# Fitting a Minibinder to a Cysteine-Rich Protein

Let's begin with the surface our binder covers: a stretch of strands and their adjoining loops, where a tryptophan, a leucine and a tyrosine lie among acidic side chains, with a cysteine-rich segment to one side. It belongs to a CPXCG motif-containing cysteine-rich protein from Gammaproteobacteria.

Here is the target: MNTWEEYATACPYCNAPITLLLDCSEAYQEYIEDCEVCCQPITVHLRISGDLENDVIQVELSQDHYSE

And here is the starting binder, 93 residues long: GPSVATVRAIAVREVRRALERLPRSERLRYAGPSQRWYVRSFHRNSLAELLAQGLSPEAAAAEADRRMKELNAQLHEDFKNILLELARRDRNQ

Structure prediction before any mutation:
């Protein structure tokens, strides 16, 4: 998958429904996106696998303030 | 100090310019911190301005928070649209 995807989820801080933007051109990414509702920094862990010619997008969110 | 609309316009202009010069793989890592910087800088300045105008600490904090959340929601949408626009342009090259 080589496109940008909008991903609907819930903020790990405030539980508000939010939409994240994912860059699906790389199999692994980690970046910080601030919640559109509560402004808290969300660390986004993105993994994409293509095991059966079908891309599987795995998104994990954490409350870490920094990614080094 | 500048309004939400003024800060929004500046942030969009500067971030678009920066993102256009970055490879696709670096854009998300730039956009998030940039949004945070503008939003938190605006919040700090708004709070200081409201206190200087004589609002109580509680009232100043509430209004600065409201303004911050407004800017944050607007920039979130704006930066998303910029990223999508640039991805479209990259595909067409």
């Amino acid at each position: 998958m080589n496109t940008w995807e909008e991903y609907a989820t819930a903020c790990p801080y405030c539980n508000a429904p939010i939409t994240l933007l994912l860059d699906c051109s790389e199999a692994y990414q980690e970046y910080i996106e601030d919640c559109e509702v509560c402004c808290q920094p969300i660390t986004v862990h993105l993994r994409i696998s293509g095991d059966l010619e079908n891309d599987v997008i795995q998104v994990e969110l954490s409350q870490d303030h920094y990614s080094e | 100090g500048p309004s939400v609309a003024t800060v929004r316009a500046i942030a969009v202009r500067e971030v678009r310019r920066a993102l256009e010069r970055l490879p696709r793989s670096e854009r998300l890592r730039y956009a998030g911190p940039s949004q945070r910087w503008y939003v938190r800088s605006f919040h700090r300045n708004s709070l200081a301005e409201l206190l200087a105008q004589g609002l109580s600490p509680e009232a100043a904090a509430a209004e600065a928070d409201r303004r911050m959340k407004e800017l944050n929601a607007q920039l979130h949408e704006d930066f998303k649209n910029i990223l999508l626009e640039l991805a479209r342009r990259d595909r067409n090259q």

The binder meets this surface with its second and third helices. Every structure and outcome we discuss is computed, and none is measured. Each design changes binder residues in the baseline, meaning the best design so far, and its changes carry forward only if it becomes the new baseline.

## 1. Ser25 to His

Honestly, the Ser25 to His mutant looks like a wash in the prediction. On helix 2, the serine only grazes the target's Asp23 and Glu26, and the histidine merely brushes Asp23. Binder Arg40 picks up a salt bridge to target Asp34, with no apparent payoff. This seems to be a peripheral position, and we keep the serine.

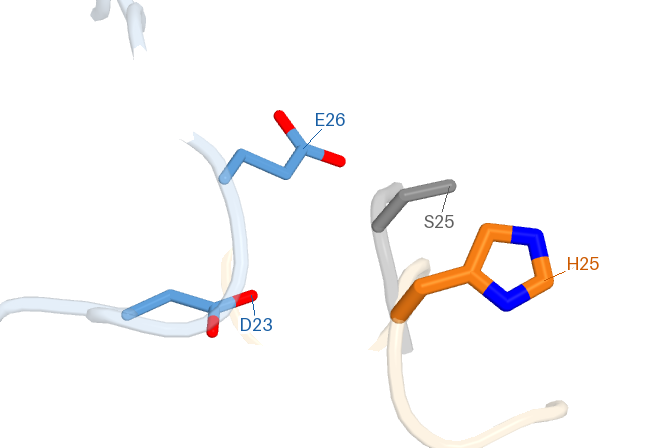
Ser25 to His near target Asp23 and Glu26, with the old side chain gray, the new one orange and target residues blue. Throughout, dashed lines are the polar contacts of just the one model drawn; the text goes by what most predictions agree on, which may be fewer bonds.

## 2. Leu28 to Glu, Leu83 to Ala, Leu84 to Tyr

Against the target, this triple variant is predicted to perform worse than the baseline. Leu28 on helix 2 rests against the target's Trp4, Asp23 and Tyr31. On helix 3, Leu83 covers target Trp4 and Leu21, and Leu84 also meets Leu21. The variant cannot be placed reliably. Adding charge, removing bulk and adding a ring could each disturb this hydrophobic patch, and we cannot separate them.

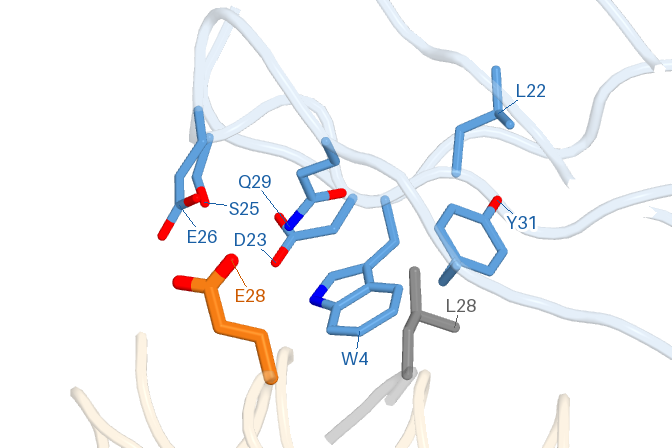
Leu28 to Glu, overlaid on the earlier pose, with target Trp4, Asp23 and Tyr31.

## 3. His76 to Gln

Predicted affinity after His76 to Gln: reduced. The histidine, on helix 3, hydrogen-bonds to the backbone of target Thr19 and leans against Glu36. With glutamine, no dependable binding arrangement emerges. Glutamine can form hydrogen bonds too, so the ring's shape and rigidity may be what suits this spot.

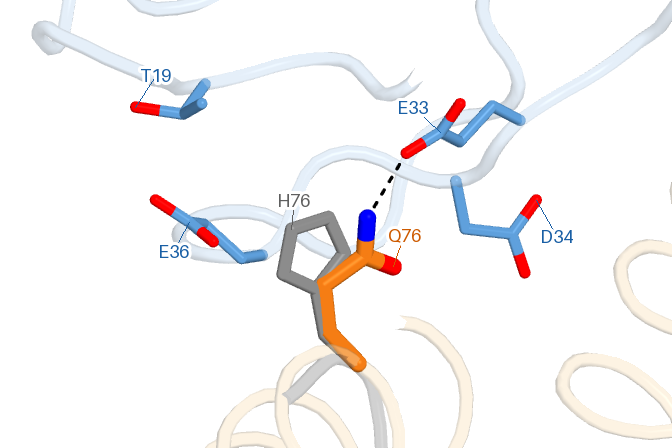
His76 to Gln beside target Thr19 and Glu36.

## 4. Gln35 to Arg

For the binder in complex with the target, Gln35 to Arg is predicted to be a strongly affinity-enhancing change. The glutamine on helix 2 has no lasting contact with the target. Arginine forms a salt bridge with target Glu33 and a hydrogen bond to the backbone of Asp34. A long, positive side chain seems well matched to this acidic strand. This becomes our baseline.

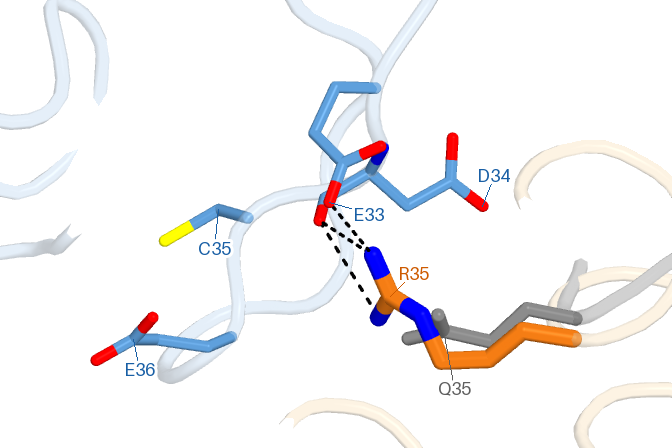
Gln35 to Arg next to target Glu33 and Asp34.

## 5. Met68 to Lys

With Met68 to Lys, the binder's predicted affinity falls sharply. The methionine on helix 3 lies against target Cys39, and the lysine variant has no trustworthy pose. The two side chains are similar in length, so the likely trouble is putting a charge where a nonpolar contact used to be.

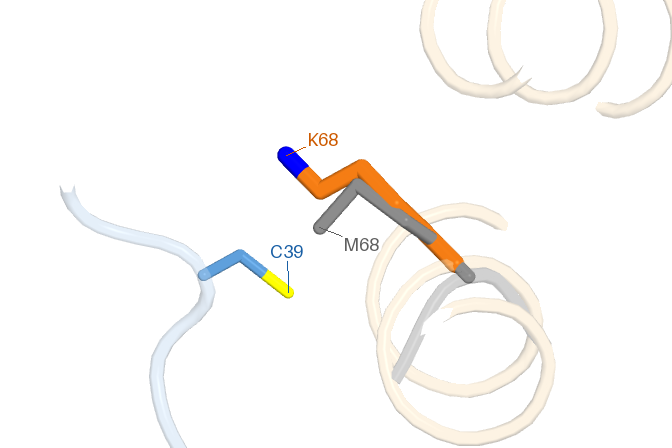
Met68 to Lys, overlaid on the earlier pose, with target Cys39.

## 6. Leu28 to Phe

Honestly, the Leu28 to Phe mutant looks like a big step backward in the model. In this baseline, the leucine nestles among the target's Trp4, Leu22, Asp23 and Tyr31. With phenylalanine, the placement of the binder becomes uncertain. Both residues are hydrophobic, which suggests that the larger, flat ring is a poor fit for the space.

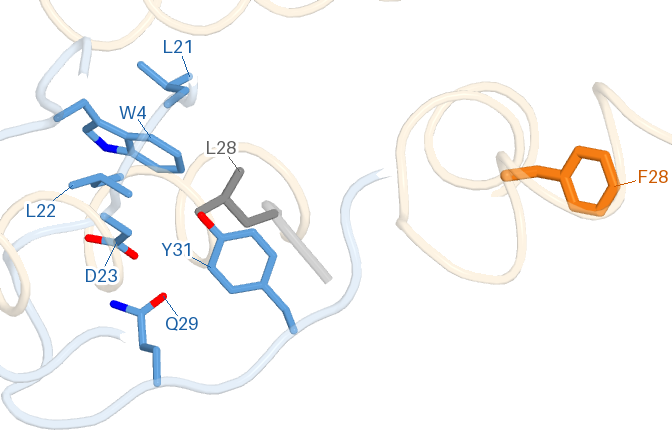
Leu28 to Phe, overlaid on the earlier pose, among target Trp4, Leu22, Asp23 and Tyr31.

## 7. Gly32 to Ala, Arg40 to Leu, Asn72 to Tyr

Against the target, this variant is expected to perform far worse than the baseline. On helix 2, Gly32 just skims target Glu33, while Arg40 here reaches the target's tail, at Tyr66 and Glu68. Asn72, on helix 3, hydrogen-bonds to the backbone of target Cys35 and Glu36 and touches Cys39. The variant yields no credible complex. Tyrosine could hardly reproduce those close backbone bonds, but any of the three changes may contribute.

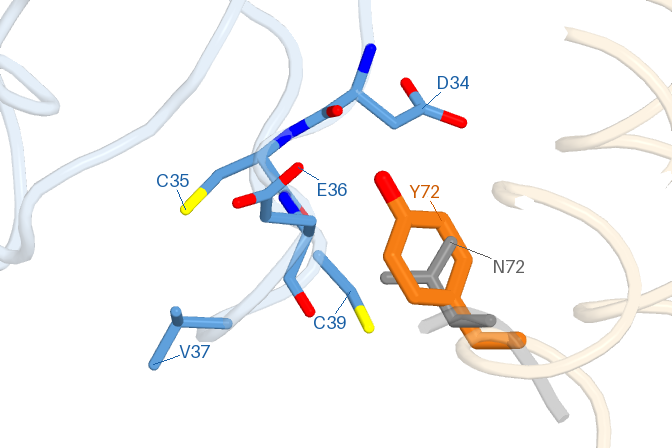
Asn72 to Tyr near target Cys35, Glu36 and Cys39.

## 8. Arg35 to Leu

Computed affinity after Arg35 to Leu: greatly reduced. Leucine gives up the salt bridge to target Glu33 and the bond to the Asp34 backbone, and makes no stable contact in return. Binder His76 also shifts its hydrogen bonding from target Thr19 and Glu36 to the Asp34 backbone, and binder Arg24 lets go of the target's Thr3 backbone. Arg35 may therefore help to position the wider interface.

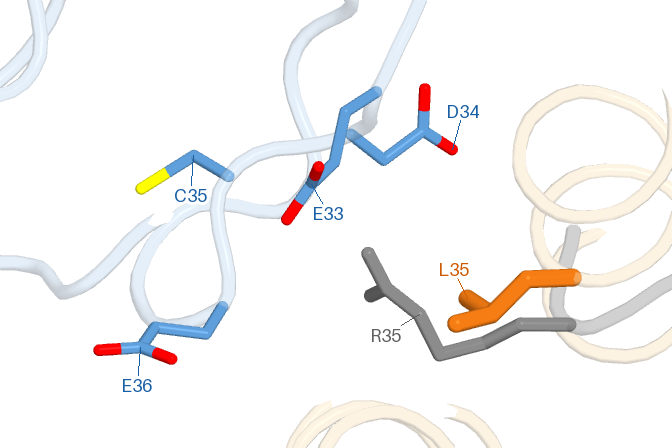
Arg35 to Leu beside target Glu33 and Asp34.

## 9. Arg36 to Asp

In the modelled complex, Arg36 to Asp is a strongly affinity-reducing change. This helix 2 arginine lies along target Asp34 and forms a salt bridge with it. Once it becomes aspartate, the binder finds no convincing seat. We have replaced a complementary charge with a short acid facing another acid, so repulsion plausibly adds to the loss of contact.

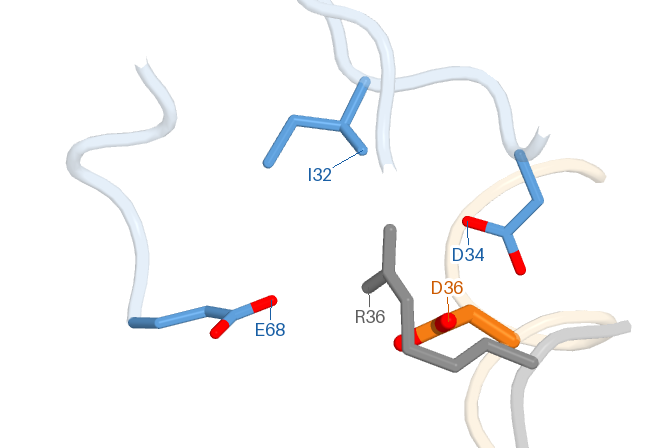
Arg36 to Asp near target Ile32 and Asp34.

## 10. Arg24 to Lys, Met68 to Ala, Lys69 to Met

With these three changes, predicted affinity falls steeply. Arg24 on helix 2 hydrogen-bonds to the target's Asn2 and Thr3, rests on Trp4 and pairs with Asp23. On helix 3, Met68 covers target Cys39, while Lys69 lightly brushes Val37 and Cys39. The variant's pose is too uncertain to read. Lysine offers less hydrogen bonding than arginine, and alanine less cover than methionine, but we cannot assign the blame.

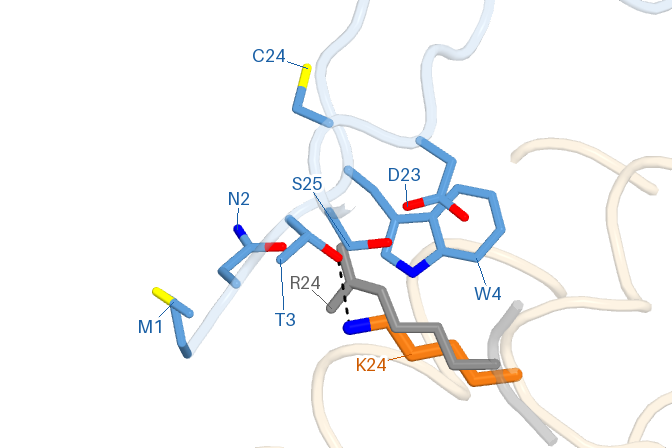
Arg24 to Lys near target Asn2, Thr3, Trp4 and Asp23.

## 11. Gly32 to Ile

Honestly, the Gly32 to Ile mutant looks like an improvement in the prediction. Where glycine hardly reaches target Glu33, isoleucine sits against both Tyr31 and Glu33, apparently filling an empty space. Other contacts adjust: binder Leu28 meets target Leu21, and binder Lys69 meets target Cys38. Binder Arg29 takes over the salt bridge to target Asp23 from Arg24, which also loses its bond to the Thr3 backbone and its hold on Trp4. We carry Ile32 forward in the new baseline.

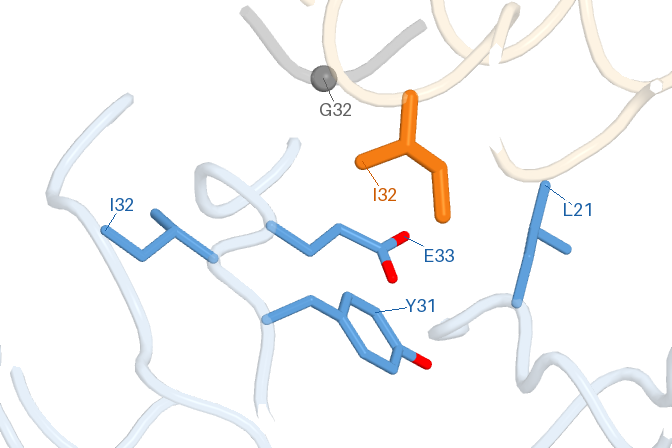
Gly32 to Ile beside target Tyr31 and Glu33.

## 12. Arg29 to Glu, Arg35 to Glu, Leu83 to Asn

Against the target, this variant is predicted to perform much worse than the baseline. Arg29 on helix 2 pairs with the target's Asp23 and Glu26 and hydrogen-bonds to its Ser25. Arg35 pairs with target Glu33, and Leu83 covers target Trp4. No reliable complex remains. Reversing charges opposite an acidic surface probably causes repulsion, though the polar asparagine at a hydrophobic contact could matter as well.

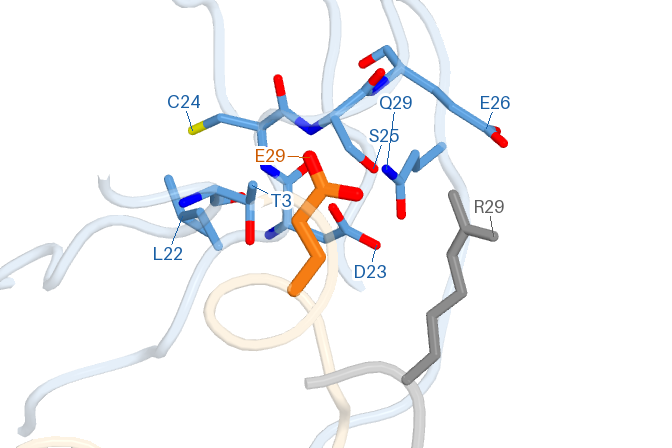
Arg29 to Glu, overlaid on the earlier pose, with target Asp23, Ser25 and Glu26.

## 13. Arg89 to Glu

Predicted affinity after Arg89 to Glu: reduced. Neither side chain, near the end of helix 3, keeps any contact with the target, so contacts do not explain this result. Making the binder less positive against an acidic partner is one possible reason.

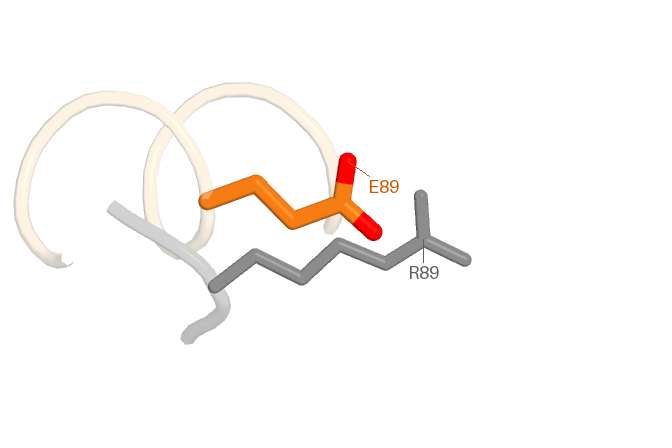
Arg89 to Glu, with no target residue close enough to draw.

## 14. Arg35 to Phe

For the modelled complex, Arg35 to Phe is another strongly affinity-reducing change. Like leucine, the ring replaces neither the Glu33 salt bridge nor the Asp34 backbone bond on the target. Binder His76 again trades its bonds to target Thr19 and Glu36 for the Asp34 backbone, and binder Lys80 slips off target Leu21. Hydrophobic bulk seems no substitute for arginine's charge and hydrogen bonding.

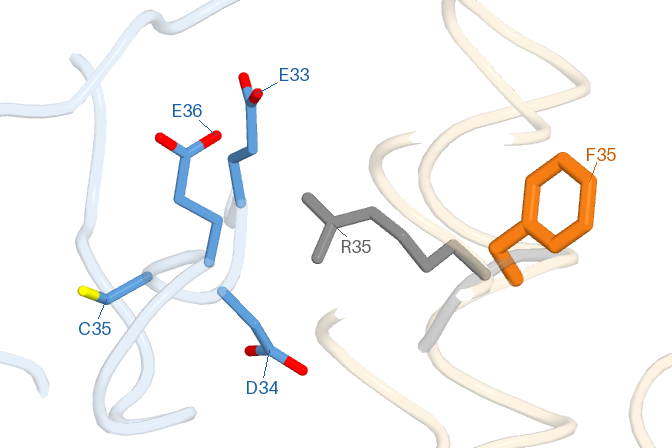
Arg35 to Phe beside target Glu33 and Asp34.

## 15. Arg36 to Lys

With Arg36 to Lys, predicted affinity drops a long way. Yet lysine still lies against target Asp34 and keeps the salt bridge. Elsewhere, binder Leu28 loses the target's Leu21, Leu22 and Asp23, binder Arg24 returns to target Trp4 and Asp23, and binder His76 bonds to target Glu33. Charge alone is apparently not enough. Arginine's broad guanidinium group may hold the helix in a better position.

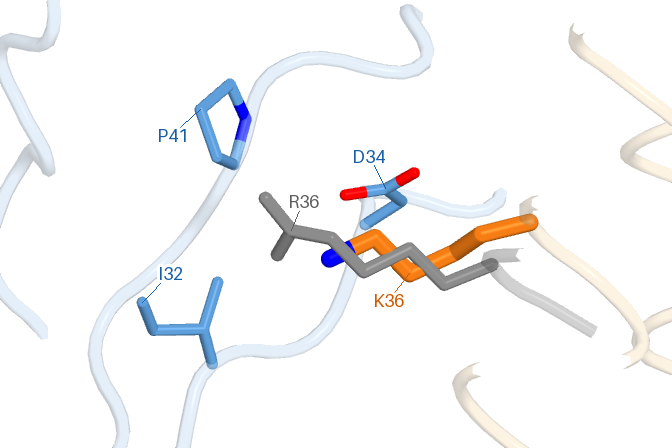
Arg36 to Lys near target Ile32 and Asp34.

## 16. Leu28 to Phe, Arg40 to Gln, Ala87 to Ser

Honestly, this mutant looks like a step backward in the model. Phe28 touches the target's Trp4 and Tyr31 but gives up leucine's contacts with Leu21, Leu22 and Asp23. Gln40 loses the salt bridge that Arg40 now makes to target Asp34. Position 87, on helix 3, stays marginal with either residue. Binder Arg24 replaces Arg29 at target Asp23, and binder Ile32 leaves target Tyr31. The result agrees with the earlier Phe28 design, though the other changes may share responsibility.

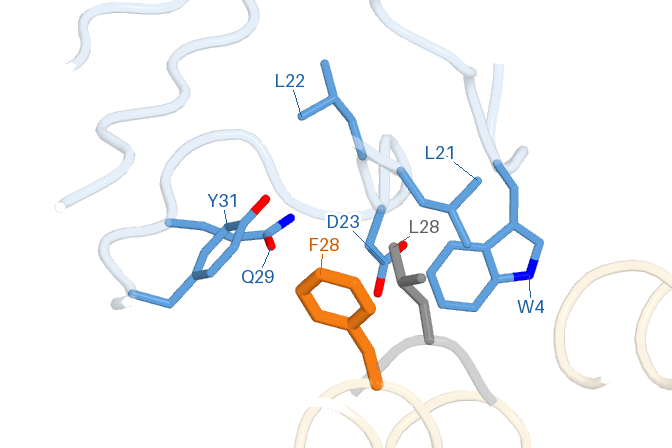
Leu28 to Phe among target Trp4, Leu21, Asp23 and Tyr31.

## 17. Arg8 to Val, Leu28 to Ile, Asn45 to Asp

Against the target, this variant is predicted to perform better than the baseline. Ile28 keeps the contacts with target Trp4, Leu21 and Asp23 while giving up Leu22. Binder Ile32 now reaches target Leu21, and binder Arg24 leaves target Thr3. Positions 8, on helix 1, and 45, on helix 2, have no sustained target contact before or after. A better hydrophobic fit is plausible, but no design isolates Ile28. All three changes enter the baseline.

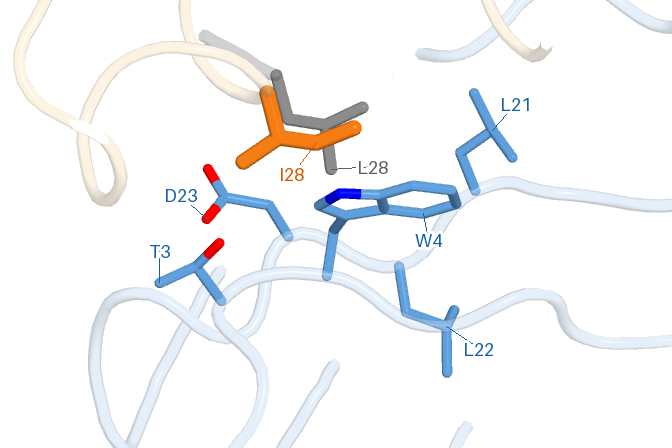
Leu28 to Ile near target Trp4, Leu21 and Asp23.

## 18. Arg36 to Ala

Expected affinity after Arg36 to Ala: greatly reduced. The arginine now lies against the target's Ile32 and Asp34, keeping its salt bridge to the latter. Alanine has neither the reach nor the charge, and the variant cannot be docked with confidence. Together with aspartate and lysine, this suggests that the position needs both arginine's shape and its charge.

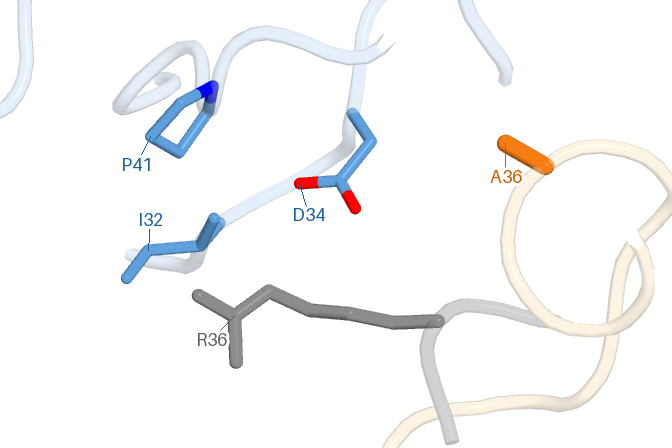
Arg36 to Ala, overlaid on the earlier pose, with target Ile32 and Asp34.

## What this target wants

The best overall is design 17, which combines Arg8 to Val, Leu28 to Ile, Gly32 to Ile, Gln35 to Arg and Asn45 to Asp. It is predicted to bind far better than the start, with a confidently modelled interface.

Its sequence is: GPSVATVVAIAVREVRRALERLPRSERIRYAIPSRRWYVRSFHRDSLAELLAQGLSPEAAAAEADRRMKELNAQLHEDFKNILLELARRDRNQ

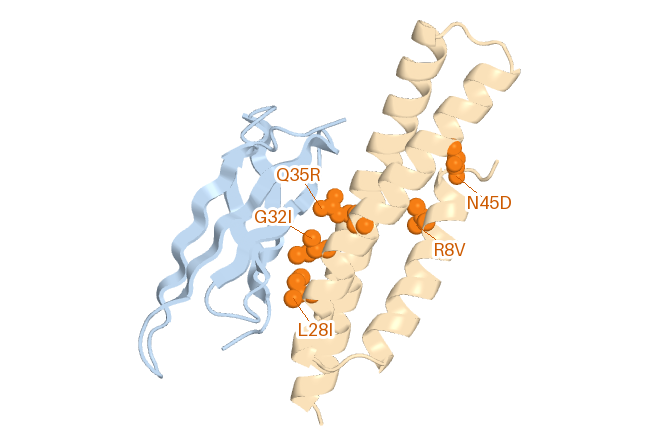
The final complex, with the target pale blue, the binder pale orange and side chains that differ from the start as orange spheres.

The predictions favor arginines on helix 2 facing the target's acids. The evidence is strongest for binder positions 35 and 36, opposite target Glu33 and Asp34. Arg29 and Arg40 add salt bridges, though neither is tested alone.

They also favor branched aliphatic side chains over the target's Trp4, Leu21 and Tyr31: isoleucine at binder position 32, isoleucine or leucine at 28 and, less certainly, leucines at 83 and 84. Along helix 3, the favored design keeps Met68 against target Cys39, Asn72 and His76 bonded to the target's backbone, and Lys80 paired with target Glu6.

What the predictions disfavor is an aromatic ring at binder position 28, a hydrophobic residue at 35, lysine at 68, and acids facing the acidic surface. Even conservative swaps, such as lysine at 36 or glutamine at 76, are predicted to cost affinity, so match the shape of each site as well as its chemistry.